The target in this notebook was a GP-PDE domain-containing protein from an unclassified member of the Elusimicrobiota; the chain used may be one domain of it. The binder was a minibinder of 64 residues. No binding was measured for these pages: every structure and every effect described was predicted by computation.

Target sequence: MKIIAHRGASGYAPENTLSAFELAMKMGSKAFEFDVHLTKDKQLVVHHDYDLKRTAGSPAKISGLDYAELKKINVGNKFGFPVERIPLLEEVVDLISPKAEWINFEIKNDGGAYPGIEEALLGFIRSRPALSAKSLFSSFDYTTLKKLRVLDKHIALGYLGHNLRAVFLLPAIMRARAVKAVNFHIALRLASRLNVALLRKAGFKVCVYTVNEKAAALQIQKMGVSGIFSNYPDILSKEKK

Starting binder sequence: DDFDDDDDDEDFDDFELDSDDIELLAALFKFVMEFFDNDGPDSEDRVEVFDWLQYFKKVRAKFN

Folding the sequences together gives this model.
């Protein structure tokens, strides 16, 4: 089972920052996840929310700022770091590439928020062939996954399940199959033994998010999942709490 | 609380299912039946399996 550094070592450093990814590497992480947006001037950046309220106390939206403006905003205040900036995707990738064995790019494109993000991401990856073989692209936006598959028949896709109640899981499995997704990612509250077993029987590598407690990580591991997303890269190696 | 997923297509009529998809649906249905039989009396598991069986019956009726 992979321990995937969710937004880096985001339990110890500000999420989706170079400091969080560097710390995850120092802790021995080989698998990383981060969230991708597009600025007004079409730069690929790493951040979770569409706005900066939670990380910086600013109502500004990433889609409304050029990167030159965006990089001035401090996103590190919650952890006592003096200054943390929203990084460019290339800065994160260049930092982690020497250690990373697996990278999940989560694409934030709900409602088509970022026209052209699919082409921009594929251009980025194709300029880095050694990265392509260890990269997975996931999204909550199914239209984004469909477009990525139309543009590239070989990239690894991950399907993010919103709702795994019986009435929705079969359509979700069929949607994930239609884009030839290799991974199915589900929330911890939806990771029942039956749901995980069904997704595995359907041929998916199952990953569970967000697992921040050791007891839950051990229970999920018994279900035969391929990975967990954790804010704590050391979640299984530390006997704490 | 509102489970309004009208943006999602829950009806297989809009899917272009091939023979491999139909075989998978049949295998998943069989797997759910066997899962229920093997898990014993855990009430949470039984309720979840029952919901799955009701859903599978609905889906199966569309494919004859």
């Amino acid at each position: 089972m992979k321990i995937i550094a969710h937004r880096g070592a985001s339990g110890y450093a500000p999420e989706n920052t170079l400091s969080a990814f560097e710390l995850a590497m120092k802790m021995g992480s080989k698998a990383f996840e981060f969230d991708v947006h597009l600025t007004k001037d079409k730069q690929l950046v790493v951040h979770h929310d569409y706005d900066l309220k939670r990380t910086a106390g600013s109502p500004a939206k990433i889609s409304g700022l050029d990167y030159a403006e965006l990089k001035k905003i401090n996103v590190g205040n919650k952890f006592g770091f003096p200054v943390e900036r929203i990084p460019l995707l290339e800065e994160v990738v260049d930092l982690i590439s020497p250690k990373a064995e697996w990278i999940n790019f989560e694409i934030k494109n709900d409602g088509g928020a970022y026209p052209g993000i699919e082409e921009a991401l594929l251009g980025f990856i194709r300029s880095r062939p050694a990265l392509s073989a260890k990269s997975l692209f996931s999204s909550f936006d199914y239209t984004t996954l469909k477009k990525l598959r139309v543009l590239d028949k070989h990239i690894a896709l991950g399907y993010l399940g919103h709702n795994l109640r019986a009435v929705f899981l079969l359509p979700a499995i069929m949607r994930a199959r239609a884009v030839k997704a290799v991974n199915f990612h589900i929330a911890l509250r939806l990771a029942s033994r039956l749901n995980v077993a069904l997704l595995r029987k359907a041929g998916f590598k199952v990953c569970v998010y967000t697992v921040n407690e050791k007891a839950a990580a051990l229970q999920i591991q018994k279900m035969g999942v391929s990975g967990i997303f954790s804010n704590y890269p050391d979640i299984l190696s530390k006997e704490k709490k | 609380d509102d489970f309004d997923d009208d943006d999602d297509d829950e009806d297989f009529d809009d899917f272009e299912l091939d023979s491999d998809d139909i075989e998978l649906l049949a295998a998943l249905f069989k797997f759910v039946m066997e899962f229920f039989d093997n898990d014993g009396p855990d009430s949470e598991d039984r309720v979840e399996v029952f919901d799955w069986l009701q859903y599978f019956k609905k889906v199966r009726a569309k494919f004859n």

The starting design was very acidic, with a long N-terminal loop followed by two helices. In its modelled pose it lay across target helices spanning A166 to R177 and R193 to A202. Binder residues F12 and F15, in the loop, sat on the target's P171 and M174. Helix 1 of the binder placed L25 on L170 and M174, L28 on L198, K201 and A202, and F31 on A197, L198 and K201. Helix 2 placed W52 on A166, L169, L170 and L198, and Y55 on V167, L170 and P171. Acidic side chains dealt with the target's arginines: D21 paired with R177, while D42 and D45 paired with R193. This design was the first incumbent, the reference against which the next candidate was judged.

The first candidate carried L24F + D39N. Summary line for binding to the target: predicted direction, upward. L24, on helix 1, had rested against the target's R177 and A202; F24 kept both and added I173 and M174. D39, in the loop between the helices, had no steady partner, and N39 came only marginally near R193. The larger aromatic ring probably covered more of the target's nonpolar surface, though the pair was never split, so F24 cannot take sole credit. The candidate became the incumbent.

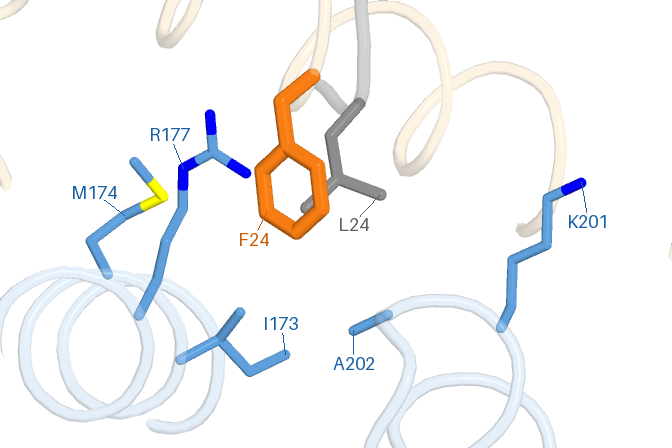
Close-up of L24F, with the old side chain in gray, the new one in orange, and target residues I173, M174, R177, K201 and A202 in blue. These views use one predicted model apiece and draw its polar contacts as dashes; some don't hold up in repeat predictions, and the text doesn't count them.

Next came L28I + F31Y, both on helix 1. The verdict was reduced binding, by prediction. L28 had by now reached the target's L170, I173, L198, K201 and A202; I28 held only K201 and A202. Y31 kept all of F31's partners, A197, L198 and K201. Isoleucine is as greasy as leucine but branched differently, which may have suited this pocket less well. Tyrosine's added hydroxyl could also have mattered, and the two were not separated. The incumbent stayed.

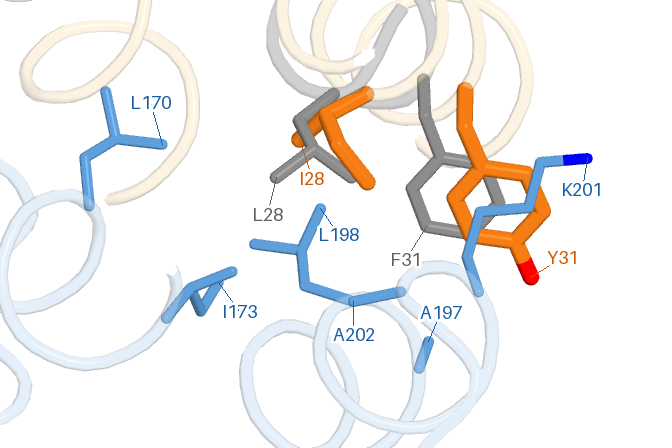
Close-up of L28I + F31Y, with target residues L170, I173, A197, L198, K201 and A202.

Computed for D2R + L28N: much weaker binding to the target. Before the change, D2, near the binder's N-terminus, hydrogen-bonded to the target's H6 and T210, and L28 filled its nonpolar site on helix 1. Afterwards the model could not place either new residue with confidence, so there were no new contacts to read. A polar asparagine is a poor match for a site lined by L170, I173 and L198, and arginine reversed the charge at position 2. How the damage divided between them is unknown. The incumbent stayed.

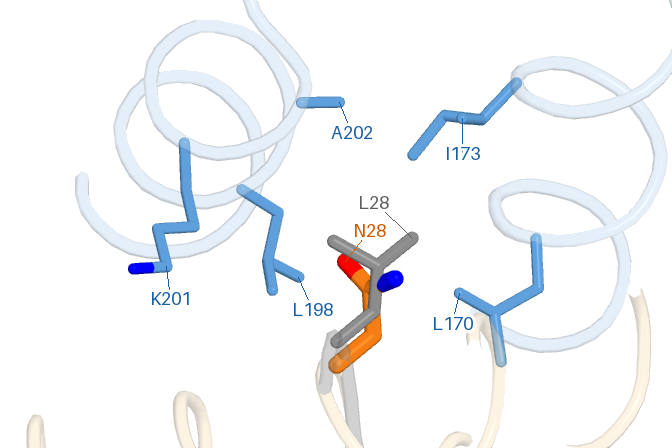
Close-up of L28N, with target residues L170, I173, L198, K201 and A202.

D45E, at the start of helix 2, was tried alone. It was predicted to help binding to the target. D45 had formed a salt bridge with the target's R193, and E45 formed the same one. Glutamate keeps the negative charge on a slightly longer side chain, which may have suited R193 better. Elsewhere, D11 settled on F168, V32 on L194 and W52 on V167, while F3 lost H162 and D51 lost V167. This candidate became the incumbent.

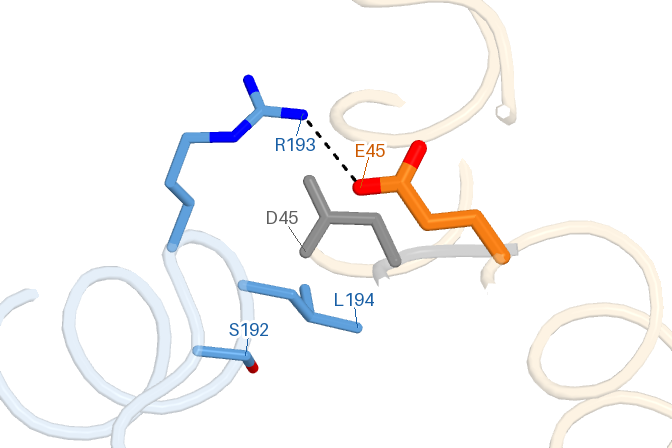
Close-up of D45E, with target residues S192, R193 and L194.

G40E fell in the loop between the helices. Our model estimated that it boosted binding. G40 had touched nothing on the target, and E40 came only loosely near R193. A second negative charge in the neighborhood of that arginine may have been favorable. The clearer differences were at E48, which now hydrogen-bonded to the target's S192 and N195 and lay against L194; L28 gave up L170. The candidate was carried forward as the incumbent.

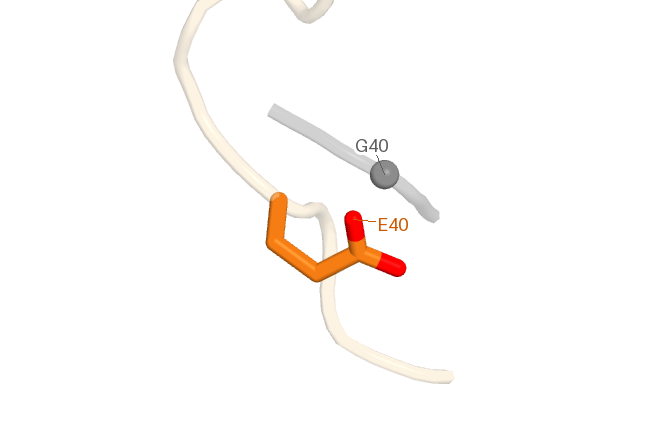
Close-up of G40E, with no target residue close enough to be drawn.

D5E + D11A changed two positions in the N-terminal loop. Summary line: predicted binding moved sharply downward. Residue 5 had no steady target contact before or after. D11 had rested on the target's F168, and A11 touched nothing steadily. E48 also lost L194 and N195, and W52 lost A166. Alanine's short, uncharged side chain probably could not replace what aspartate did, but the pair left each share open. The incumbent stayed.

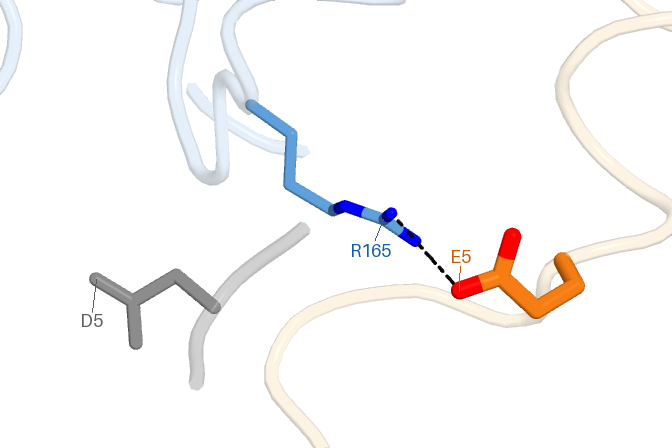
Close-up of D5E, with the old binder laid onto the new pose and target residue R165 drawn.

D11A was then tested by itself, and the verdict was again reduced binding, as predicted, though by a smaller margin than for the pair. A11 left F168 and came only faintly near R175; W52 lost V167. Loss of size and charge at position 11 was therefore enough to do harm. The steeper fall with D5E present hints that D5E was not neutral, although its contacts do not show why. The incumbent stayed.

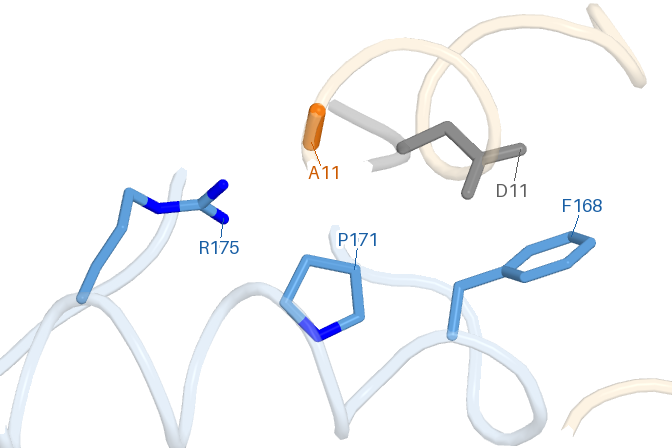
Close-up of D11A, with target residues F168, P171 and R175.

Computed for L17Y + L25F: far weaker binding to the target. L17, in the loop just before helix 1, had brushed M174, and Y17 packed on it properly. F25 kept L25's partners, L170 and M174. The losses came from neighbors: F12 left M174, D21 dropped its salt bridge with R177, and E48 lost N195. Two larger rings may have crowded the area around M174, but the changes cannot be told apart. The incumbent stayed.

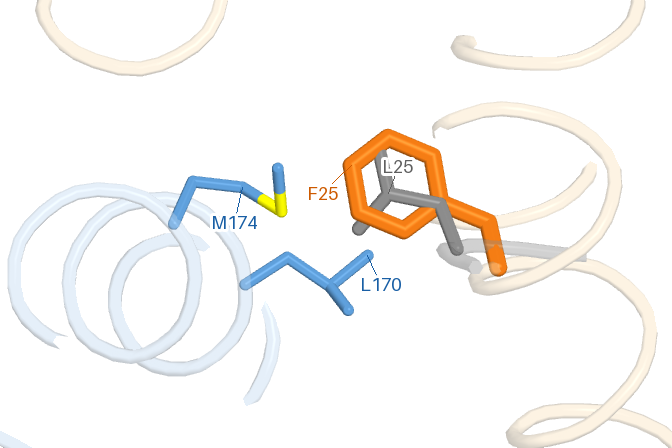
Close-up of L25F, with target residues L170 and M174.

Y55L, on helix 2, was examined next. It was predicted to hurt binding to the target. Y55 had spread over V167, F168, L170 and P171; L55 kept only V167 and L170. Leucine is smaller and has no aromatic ring, so it likely covered less of this surface. L28 also lost I173, and E48 lost L194 and N195. The incumbent stayed.

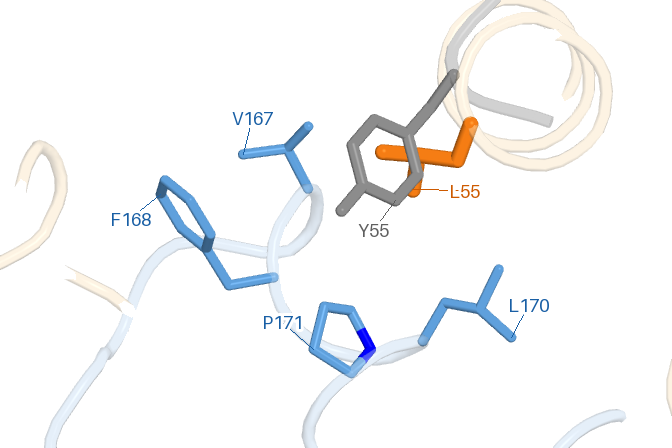
Close-up of Y55L, with target residues V167, F168, L170 and P171.

For E48D, also on helix 2, our model estimated strongly diminished binding. E48 had hydrogen-bonded to S192 and N195 and packed on L194. D48 lost all three and lay against A166 instead. The charge was the same, so the shorter side chain is the likely culprit. W52 lost its hydrogen bond to N195 as well, Y55 lost F168 and F56 lost L170. The incumbent stayed.

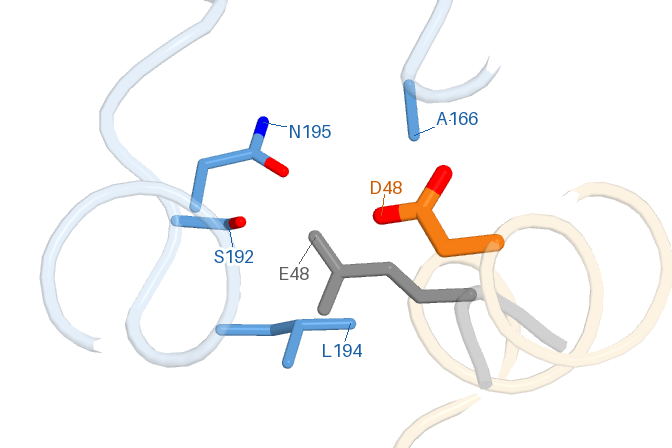
Close-up of E48D, with target residues A166, S192, L194 and N195.

D11A + Y55L combined two changes already seen singly. Summary line: predicted direction, downward. A11 again came only near R175, and L55 was left with L170 alone, having lost V167, F168 and P171. Both replacements were smaller than the originals, in keeping with the thinner contact. Each had been predicted to weaken binding alone, so the result was consistent with both. The incumbent stayed.

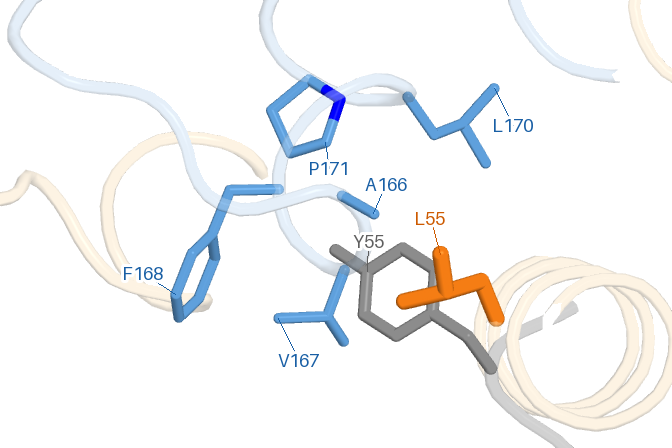
Close-up of Y55L in the candidate with D11A, with target residues A166, V167, F168, L170 and P171.

With D11A + F56L, the predicted verdict was reduced binding. A11 rested on P171 rather than F168, and L56, on helix 2, only grazed the L170 that F56 had packed against. D8 took up F168, and L28 and F29 gained L170, but F12 lost M174 and Y55 lost P171. D11A alone could account for the direction, so the effect of F56L stayed unresolved. The incumbent stayed.

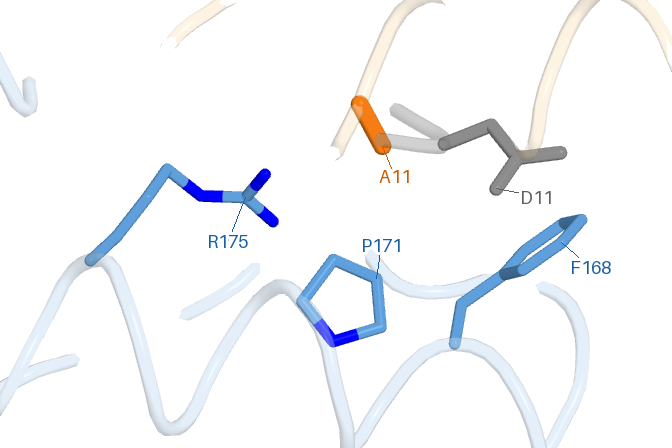
Close-up of D11A in the candidate with F56L, with target residues F168, P171 and R175.

Computed for F12V: far weaker binding to the target. F12, in the N-terminal loop, had covered L170, P171 and M174; V12 kept P171, gained R175 and lost the other two. Valine is probably too small to fill the space of a phenylalanine ring here. F15 lost P171 and L25 lost L170, and new contacts, such as F15 on A178, did not make up for it. The incumbent stayed.

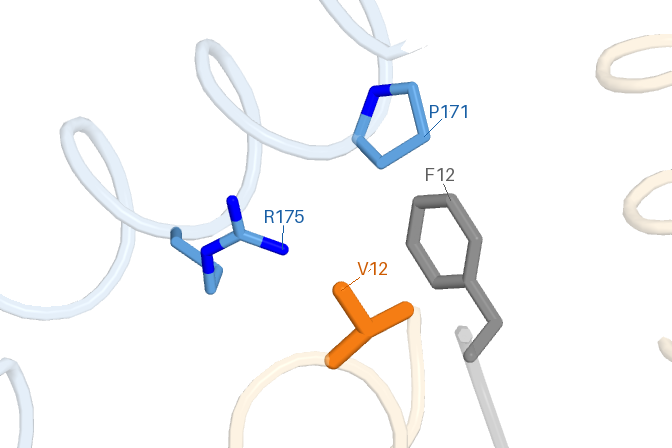
Close-up of F12V, with the old binder laid onto the new pose and target residues P171 and R175 drawn.

D51V, on helix 2, put a greasy side chain where an acid had only skimmed V167. It was predicted to hurt binding to the target, even though V51 packed on V167 as a nonpolar residue should. Around it, W52 lost V167, Y55 lost F168 and E48 lost N195. The local gain may have come at the neighbors' expense. The incumbent stayed.

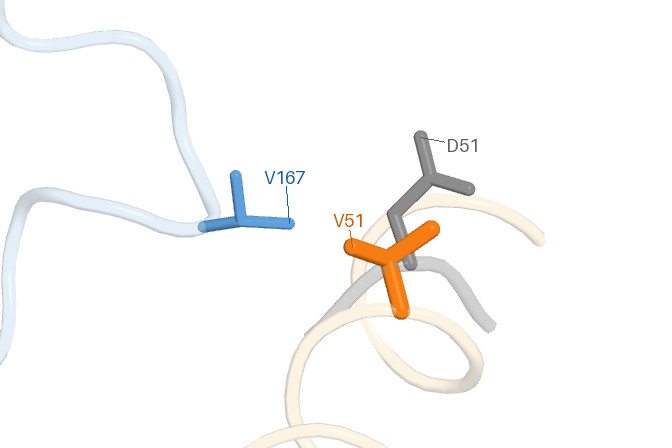
Close-up of D51V, with target residue V167.

For W52L, at the center of helix 2's contact, our model estimated greatly diminished binding. W52 had touched A166, V167, L169, L170, L194 and L198 and hydrogen-bonded to N195. L52 kept A166 alone. Leucine is much smaller, and its side chain cannot hydrogen-bond, so it could replace neither role. The incumbent stayed.

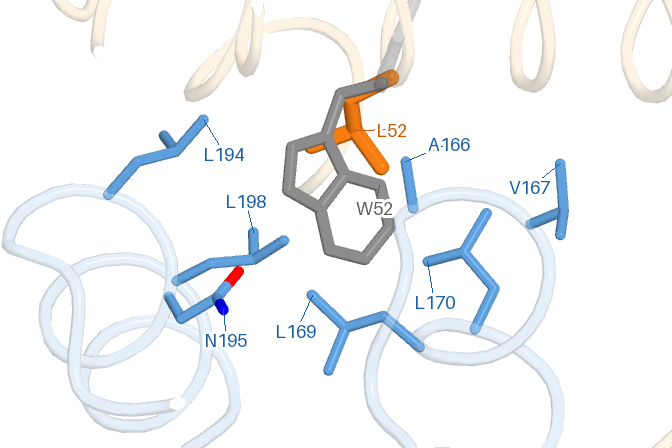
Close-up of W52L, with target residues A166, V167, L169, L170, L194, N195 and L198.

F36A sat in the loop just after helix 1. Summary line: no predicted change in binding to the target. F36 had only skimmed R193 and L194, and A36 touched nothing steadily, so there was little to lose. The backbone of N39 gained a hydrogen bond to R193, while F35 lost A197 and E48 lost L194 and N195. With no gain to justify a switch, the incumbent stayed.

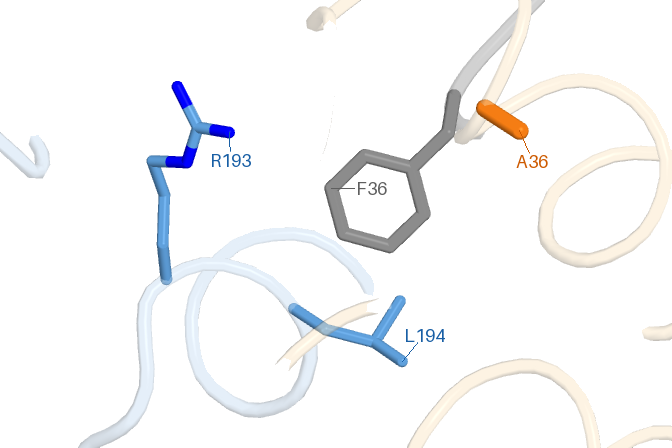
Close-up of F36A, with target residues R193 and L194.

The best design overall was thus the incumbent set by G40E, which carried L24F, D39N, D45E and G40E together. It was predicted to bind far better than the starting design, with a confidently modelled interface.

Best binder sequence: DDFDDDDDDEDFDDFELDSDDIEFLAALFKFVMEFFDNNEPDSEERVEVFDWLQYFKKVRAKFN

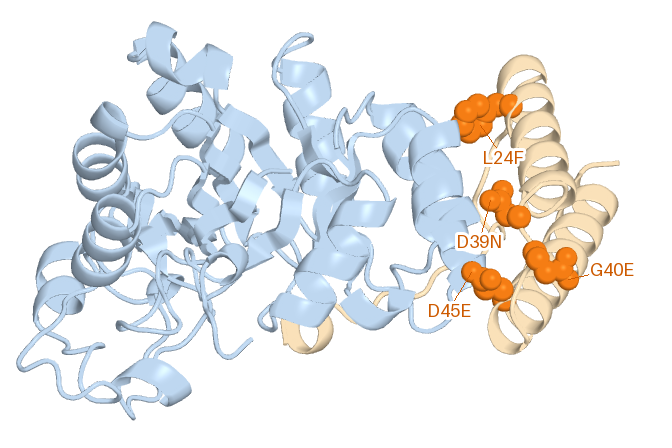
The whole final complex, with the target in pale blue, the binder in pale orange, and the side chains that differ from the start as orange spheres.

Taken together, the predictions favor a binder that lays large nonpolar side chains over the target's two helices and keeps acids beside its arginines. W52 and F12 carried much of the interface: each needed its full aromatic bulk, and smaller replacements were costly. Y55 also favored a broad ring over leucine. At position 28 leucine is the safe choice, since isoleucine and asparagine both appeared in weaker candidates, though always with a partner change. Phenylalanine at 24 looks promising, with the same reservation.

Among the acids, length mattered as well as charge. Glutamate was favored at 45, facing R193, and at 48, near S192, L194 and N195, where aspartate fell short. Yet E48 lost L194 and N195 in the F36A candidate at no predicted cost, so those contacts alone do not decide the outcome. Glutamate at 40 was favored despite scant direct contact, and aspartate was preferred over alanine at 11 and over valine at 51. The things to avoid are trimming the large aromatics that cover L170 and its neighbors, putting a polar residue into the leucine site at 28, and assuming that an added nonpolar contact, as at 51, must help. Position 36 appears free to vary, at least to alanine.